The target was a putative acetyltransferase from Gammaproteobacteria.

Target sequence: MINLEVGTQIHYPILLKVWESSVRATHDFLQEQDIQALRPLLHTYFPDLNITFARLCCDSSIVGFTGVSENRIEMLFVDAAQRGKGVGKRLLRHAIDVQRADELDVNEQNPQAITFYKKHGFETVGRSEVDGQGRPYPLLHMKLRETSQVITYE

Starting minibinder: MEEEERRRYRRRKARRLARLLSEEYSFEEFFELMLRVQQAFFHSDERRREFRRIVRRFENGEESEEEFMERLVVFIYDILLLLFRPA

Predicted complex (target, then binder):
Amino acid sequence: MINLEVGTQIHYPILLKVWESSVRATHDFLQEQDIQALRPLLHTYFPDLNITFARLCCDSSIVGFTGVSENRIEMLFVDAAQRGKGVGKRLLRHAIDVQRADELDVNEQNPQAITFYKKHGFETVGRSEVDGQGRPYPLLHMKLRETSQVITYE
Amino acid sequence: MEEEERRRYRRRKARRLARLLSEEYSFEEFFELMLRVQQAFFHSDERRREFRRIVRRFENGEESEEEFMERLVVFIYDILLLLFRPA
């Protein structure tokens, strides 16, 4: 059982810990000092995002969050220890259905994330590269598929 | 057209972040932070040359502190995209 709540300034320290946990598990190229160097940027950036976080009912722990700005999902992180419990799906569905977000970026080298977003109606519409650690990090630009013609109602 | 709209969005977001950083940090603290990000993430000759170009413009008096801070944050905004990957 997962509850979604609006994130505000009092939550930012906990959200930073969720981000750190997620990045340590998924960004093998980052050293601890790199993560610490980036924390101040993220902390300062939080107020510019519409933040929703996920709380587990069983122990009240905060285990994931999204950051949405305009129509874009800028952030979606789940505590590495809590993966596979539907937290990411719940956060994504809320961003799509309630916050009306319809665009995001995802690392091309993360096929599981790409599959996850395609399952929920996103499709690739572009590609760019970011230079990090001396090599490119390709990003896929994804947009929620148009549903103006609904064929499946028959 | 969608590429231009995406660029405008990113520039808008980067400028807002630069304003927030200038309210929280001194210029010296801001620049130290930018140096750490550059050292950690910009290893290609092309990105390092661009960083140096931005710094030289400021050192030559071509931009105010505020303009320089905005340009640096716009420059590093792509690094934030690496961190914004979904779970």

Nothing was tested at the bench, and all structures and changes in binding are a model's predictions.

The first mutant was Arg6Tyr, in the binder's helix 1, where the arginine made a salt bridge with target Asp105 and a hydrogen bond to His141. It was expected to bind about as well as the starting design, which remained the baseline. The tyrosine hydrogen-bonded to Asp105 and packed against it, Arg72 and His141, perhaps making up for the lost charge pair.

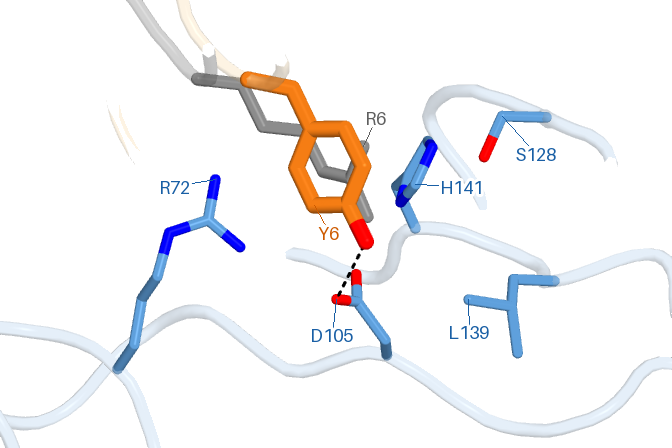
Arg6Tyr near target Arg72, Asp105 and His141, with the old side chain gray, the new one orange and target residues blue. The close-ups each come from a single predicted structure, whose polar contacts are dashed; the text follows the consensus of the predictions, so the two can differ.

Tyr9Ala and Asp78Met came together. Tyr9, in helix 1, lay against target Glu70, Arg72 and Glu74, hydrogen-bonding to Glu74, while Asp78, in helix 4, touched Val130. This mutant was expected to be a much weaker binder. It could not be placed reliably on the target; losing the tyrosine's ring and hydroxyl was a plausible cause, though neither swap was tried alone.

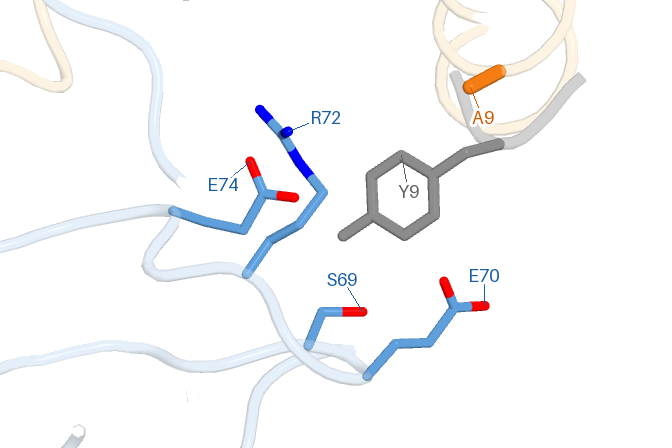
Tyr9Ala beside target Ser69, Glu70, Arg72 and Glu74.

Tyr25Leu and Arg85Tyr changed two loop residues that only grazed the target, Tyr25 at Pro40 and Thr44, and Arg85 around His27 and Phe77. A weaker binder was expected. Leu25 made no lasting contact, and although Tyr85 packed against target His27 and Phe77, hydrogen bonds to target Asp131 and Gln133 disappeared elsewhere, possibly outweighing that gain.

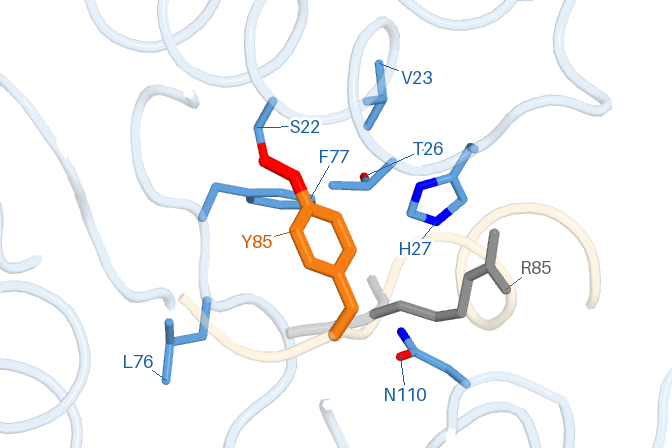
Arg85Tyr near target His27, Leu76 and Phe77.

Ala87Gln altered the binder's C-terminal residue, which made a backbone hydrogen bond with target Leu76 and touched target Phe77. Expected binding was essentially unchanged, and the swap was not kept. Glutamine preserved both contacts, as might happen at a position held mainly by its backbone, though links to target Asp131 and Gln133 were lost.

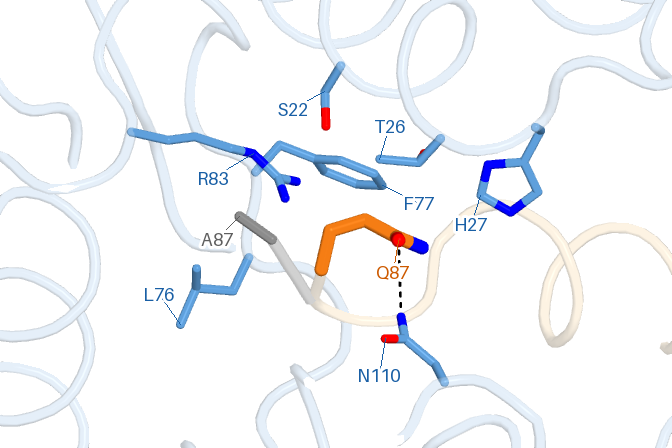
Ala87Gln beside target Leu76 and Phe77.

His43Glu and Arg47Ile replaced a loop residue resting on target Gln133 and a helix 3 residue resting on Asp131. The pair was expected to make a far weaker binder. No dependable bound arrangement emerged. Adding a negative charge and removing a positive one near Asp131 may have made this patch repulsive.

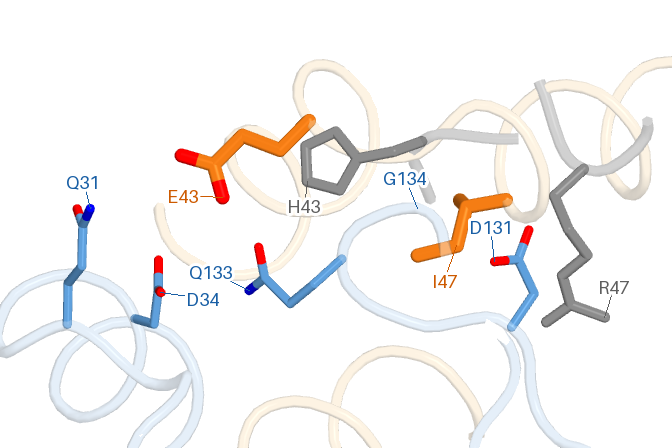
His43Glu and Arg47Ile, overlaid on the earlier design's pose, near target Asp131 and Gln133.

Arg6His was combined with Leu21Ile, both in helix 1. Arg6 engaged target Asp105 and His141, and Leu21 lay on target Leu41 and Thr44. Much weaker binding was expected. His6 hydrogen-bonded to both partners without a salt bridge, Ile21 hardly reached its own, and binder Arg10 lost its bridge to Asp105. Since tyrosine had been tolerated at 6, the poor fit of the β-branched isoleucine was one suspect.

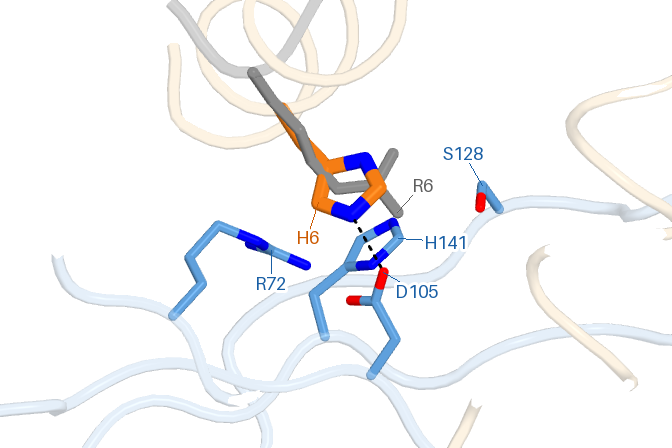
Arg6His near target Arg72, Asp105 and His141.

Arg16Tyr changed a helix 1 residue that formed a salt bridge with target Asp48. This swap alone was expected to give a much weaker binder. The tyrosine still touched Asp48 but offered no charge, and nearby binder Lys13 lost its contact with target Tyr45 and its hydrogen bond to the Asp48 backbone. The salt bridge probably steadied this whole stretch.

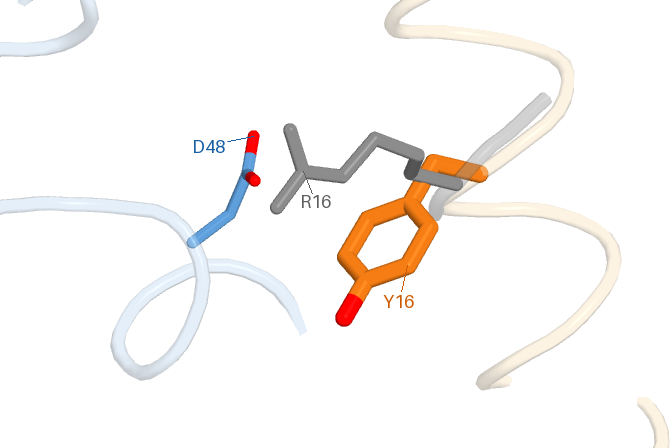
Arg16Tyr beside target Asp48.

Arg16Tyr, at the Asp48 bridge, was then paired with Phe41Trp in helix 2. Phe41 packed against target Leu30, Asp34 and Leu38 and made a backbone hydrogen bond with Gln133. Again the expectation was a far weaker binder. Tryptophan kept these contacts, but the Lys13 losses recurred, so Arg16Tyr was probably enough to explain the result.

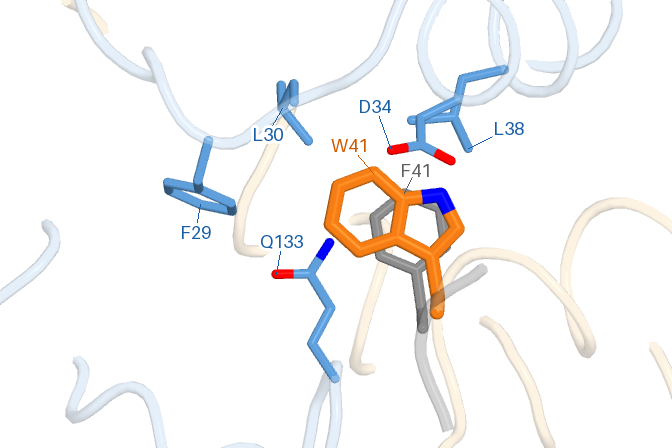
Phe41Trp among target Leu30, Asp34, Leu38 and Gln133.

Phe41Tyr and Arg47Tyr changed that same phenylalanine and the arginine touching target Asp131. The mutant was expected to be a weaker binder. Tyr41 packed against target Phe29 and Leu30, giving up Asp34, Leu38 and Gln133, while Tyr47 lay against Gly134 and Arg135. Either departure from the original partners could have been responsible.

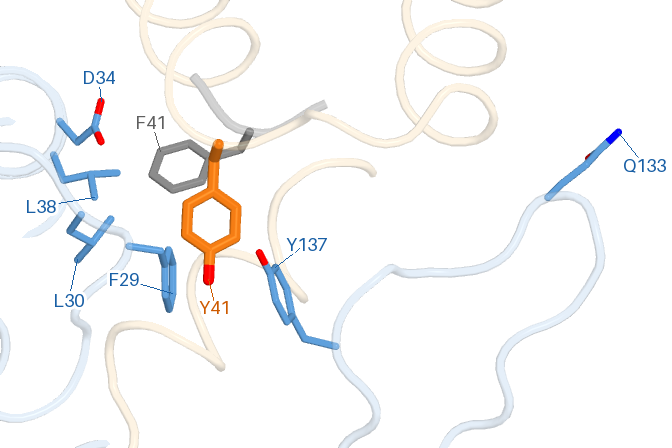
Phe41Tyr near target Phe29, Leu30, Asp34 and Leu38.

Leu82Gln was tried with Ala87Tyr. Leu82, in helix 4, touched target Val130 and Tyr137 and bonded through its backbone to His27; Ala87 held target Leu76 and Phe77. No clear change in binding was expected, so the baseline stood. Gln82 hydrogen-bonded to the Tyr137 backbone, whereas Tyr87 traded the terminal contacts for target Arg83. Gains and losses may have cancelled.

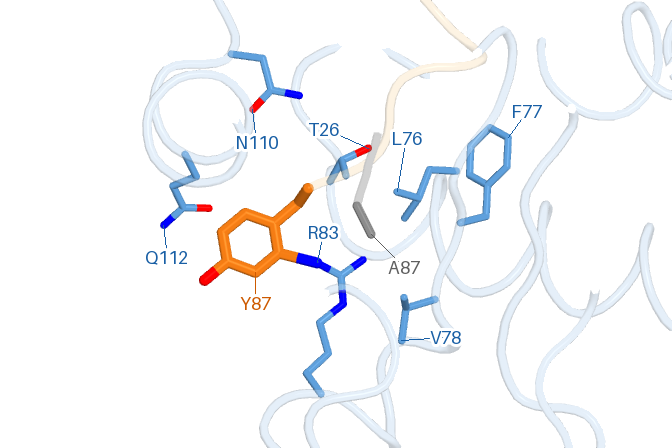
Ala87Tyr near target Leu76, Phe77 and Arg83.

Met34Trp enlarged a helix 2 residue that only brushed target Leu41. It was expected to bind more weakly. The tryptophan found no stable partner, and binder Phe41 lost its backbone bond to Gln133, hinting that the bulk disturbed the helix.

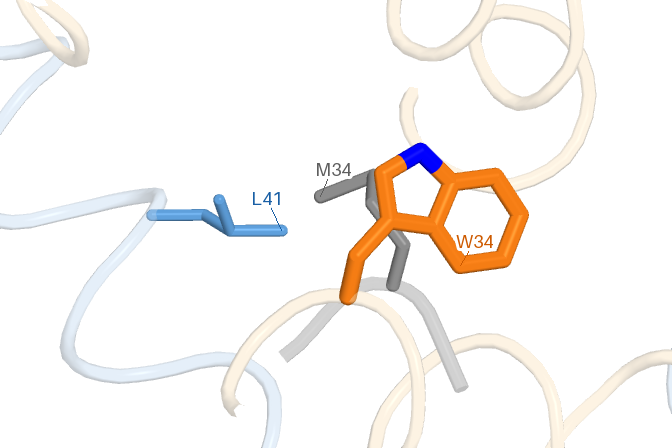
Met34Trp near target Leu41.

Leu83Tyr changed a helix 4 residue packed against target Trp19, Leu30 and Leu38. This mutant was expected to be a stronger binder and became the baseline. Tyr83 stayed against both leucines and hydrogen-bonded to Trp19 through its backbone. The larger ring probably filled this hydrophobic site better, despite lost hydrogen bonds to target Asp131 and Gln133 elsewhere.

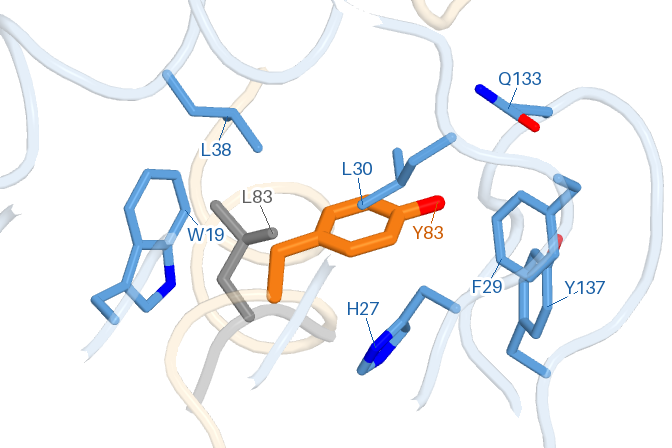
Leu83Tyr among target Trp19, His27, Leu30 and Leu38.

On that baseline, Ile76Phe and Phe84Ala altered helix 4. Ile76 skimmed target Leu41, and Phe84 sat against Leu42, Tyr45 and Met75. Together they were expected to yield a weaker binder. Phe76 made no persistent contact and Ala84 reached only Met75, likely leaving a hydrophobic pocket underfilled.

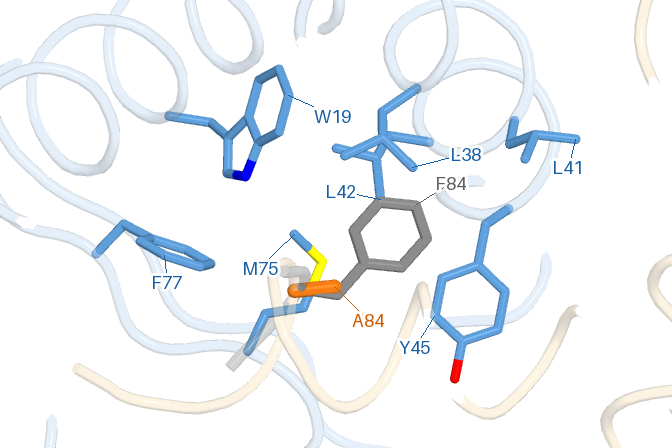
Phe84Ala near target Leu42, Tyr45 and Met75.

Arg10Tyr was combined with Leu82Gln. Arg10, in helix 1, made a salt bridge with target Asp105, and Leu82 now touched just Tyr137. A stronger binder was expected, and both swaps joined the baseline. Tyr10 hydrogen-bonded to Asp105, while Gln82 packed against Pro136 and Tyr137 and again bonded to the Tyr137 backbone. Binder Glu3 and Lys13 also gained polar contacts with target His141 and Glu74, respectively. The amide seemed suited to the target loop, but neither swap could be credited separately.

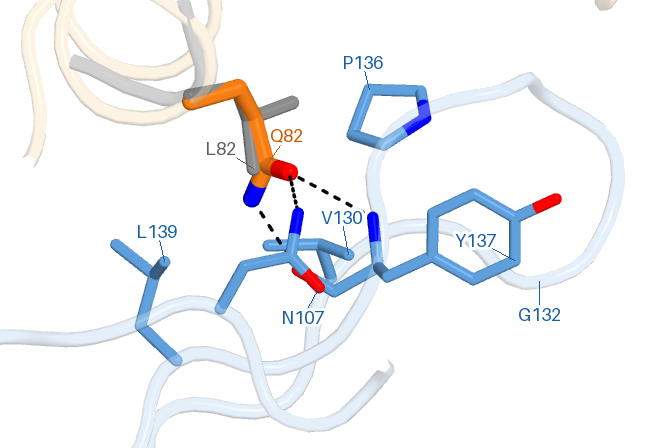
Leu82Gln beside target Pro136 and Tyr137.

Glu2Tyr and Leu33Phe replaced an N-terminal residue salt-bridged to target Lys143 and a helix 2 residue touching Pro40. The result was expected to be a weaker binder. Tyr2 packed against target Glu103, Val125 and His141, and Phe33 against Pro40 and Leu41. The extra packing may not have repaid the lost salt bridge.

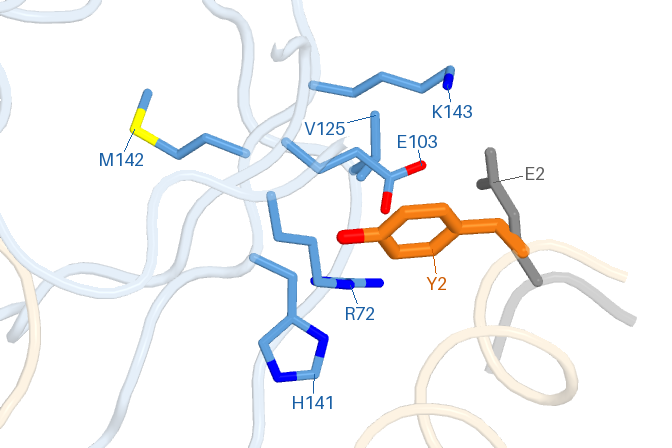
Glu2Tyr near target Glu103, Val125, His141 and Lys143.

Phe41Leu came with Tyr77Phe. Phe41 now lay on target Asp34 and Leu38, and Tyr77, in helix 4, hydrogen-bonded to target Tyr45. This pair was expected to make a stronger binder and was carried forward. The binder's Leu41 kept both contacts, its Phe77 packed against Tyr45, and the backbones of binder residues 41 and 43 hydrogen-bonded to target Gln133. A smaller side chain at 41 may have seated that region better, though the swaps were not separated.

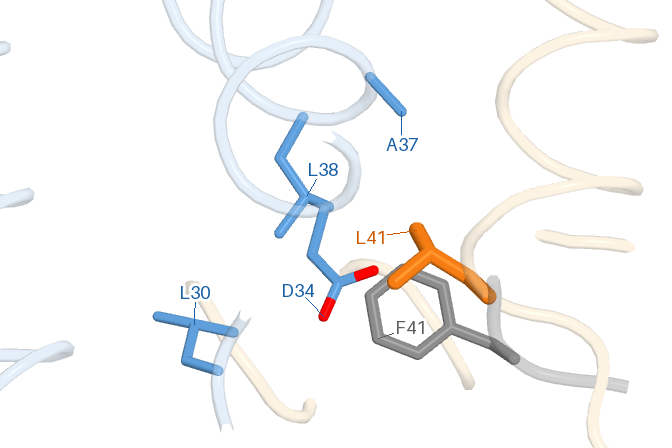
Phe41Leu beside target Asp34 and Leu38.

Arg6Glu and Arg85Glu reversed two charges. Arg6 bridged to target Asp105 and bonded to His141, while lying near the like-charged Arg72; Arg85 now touched Asp105 and Leu139. A far weaker binder was expected. The binder shifted, Glu6 touched only His141, Glu85 had no steady partner, and binder Tyr9 lost contacts with target Ser69, Glu70 and Glu74. Repulsion from Asp105 was a likely cause.

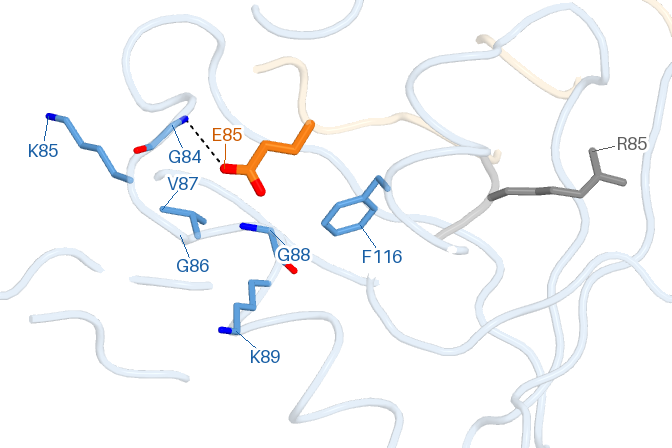
Arg85Glu, with the old binder overlaid on the new pose, near target Gly84, Lys85, Lys89 and Phe116.

Glu24Arg and Phe84Leu changed a helix 1 residue hydrogen-bonded to target Thr44 and the ring against Leu42, Tyr45 and Met75. The mutant was expected to bind more weakly. Arg24 bonded to target His43 and Thr44, and Leu84 kept all three partners, but several contacts with target Gln133 vanished. The local contacts did not explain the decline, although leucine may have filled the pocket less fully.

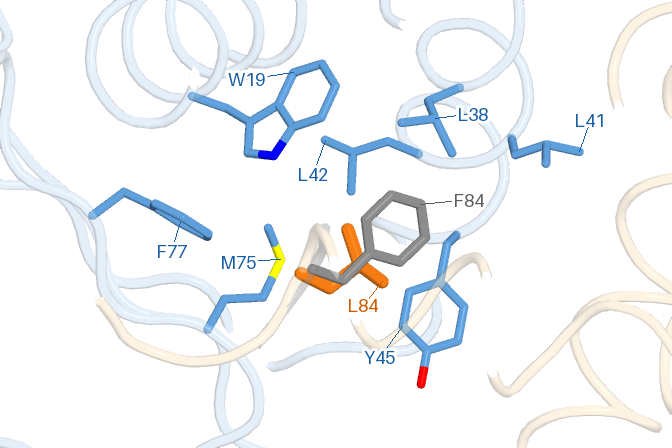
Phe84Leu among target Leu42, Tyr45 and Met75.

The best design carried Arg10Tyr, Phe41Leu, Tyr77Phe, Leu82Gln and Leu83Tyr. It was expected to be a much stronger binder than the starting design, and its interface was modelled with confidence.

Final sequence: MEEEERRRYYRRKARRLARLLSEEYSFEEFFELMLRVQQALFHSDERRREFRRIVRRFENGEESEEEFMERLVVFIFDILLQYFRPA

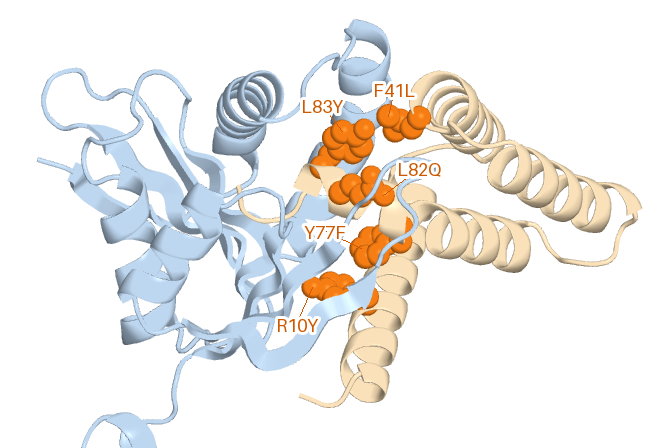
The final complex, with the target pale blue, the binder pale orange and the changed side chains as orange spheres.

Against this target, the predictions favored a helix 1 that met acidic residues with positive charges or hydrogen-bond donors: Arg6 and Tyr10 at target Asp105, Tyr9 and Arg12 near Glu70, and Lys13 and especially Arg16 at Asp48. Binder Leu17, Leu20 and Leu21 then covered the target helix around Thr44. In helix 4 they favored large rings at hydrophobic sites, with Tyr83 against target Leu30 and Leu38 and Phe84 against Leu42, Tyr45 and Met75. Glutamine at 82, leucine at 41 and phenylalanine at 77 were also favored, though only within paired swaps. Binder His43 and Arg47 complemented target Gln133 and Asp131, and the terminal backbone bonded to target Leu76.

The clearest things to avoid, as predicted, were losing the charge at binder position 16 and adding bulk at 34. Paired mutants also argued against acidic side chains near target Asp105 or Asp131, and against shrinking binder Tyr9 or Phe84.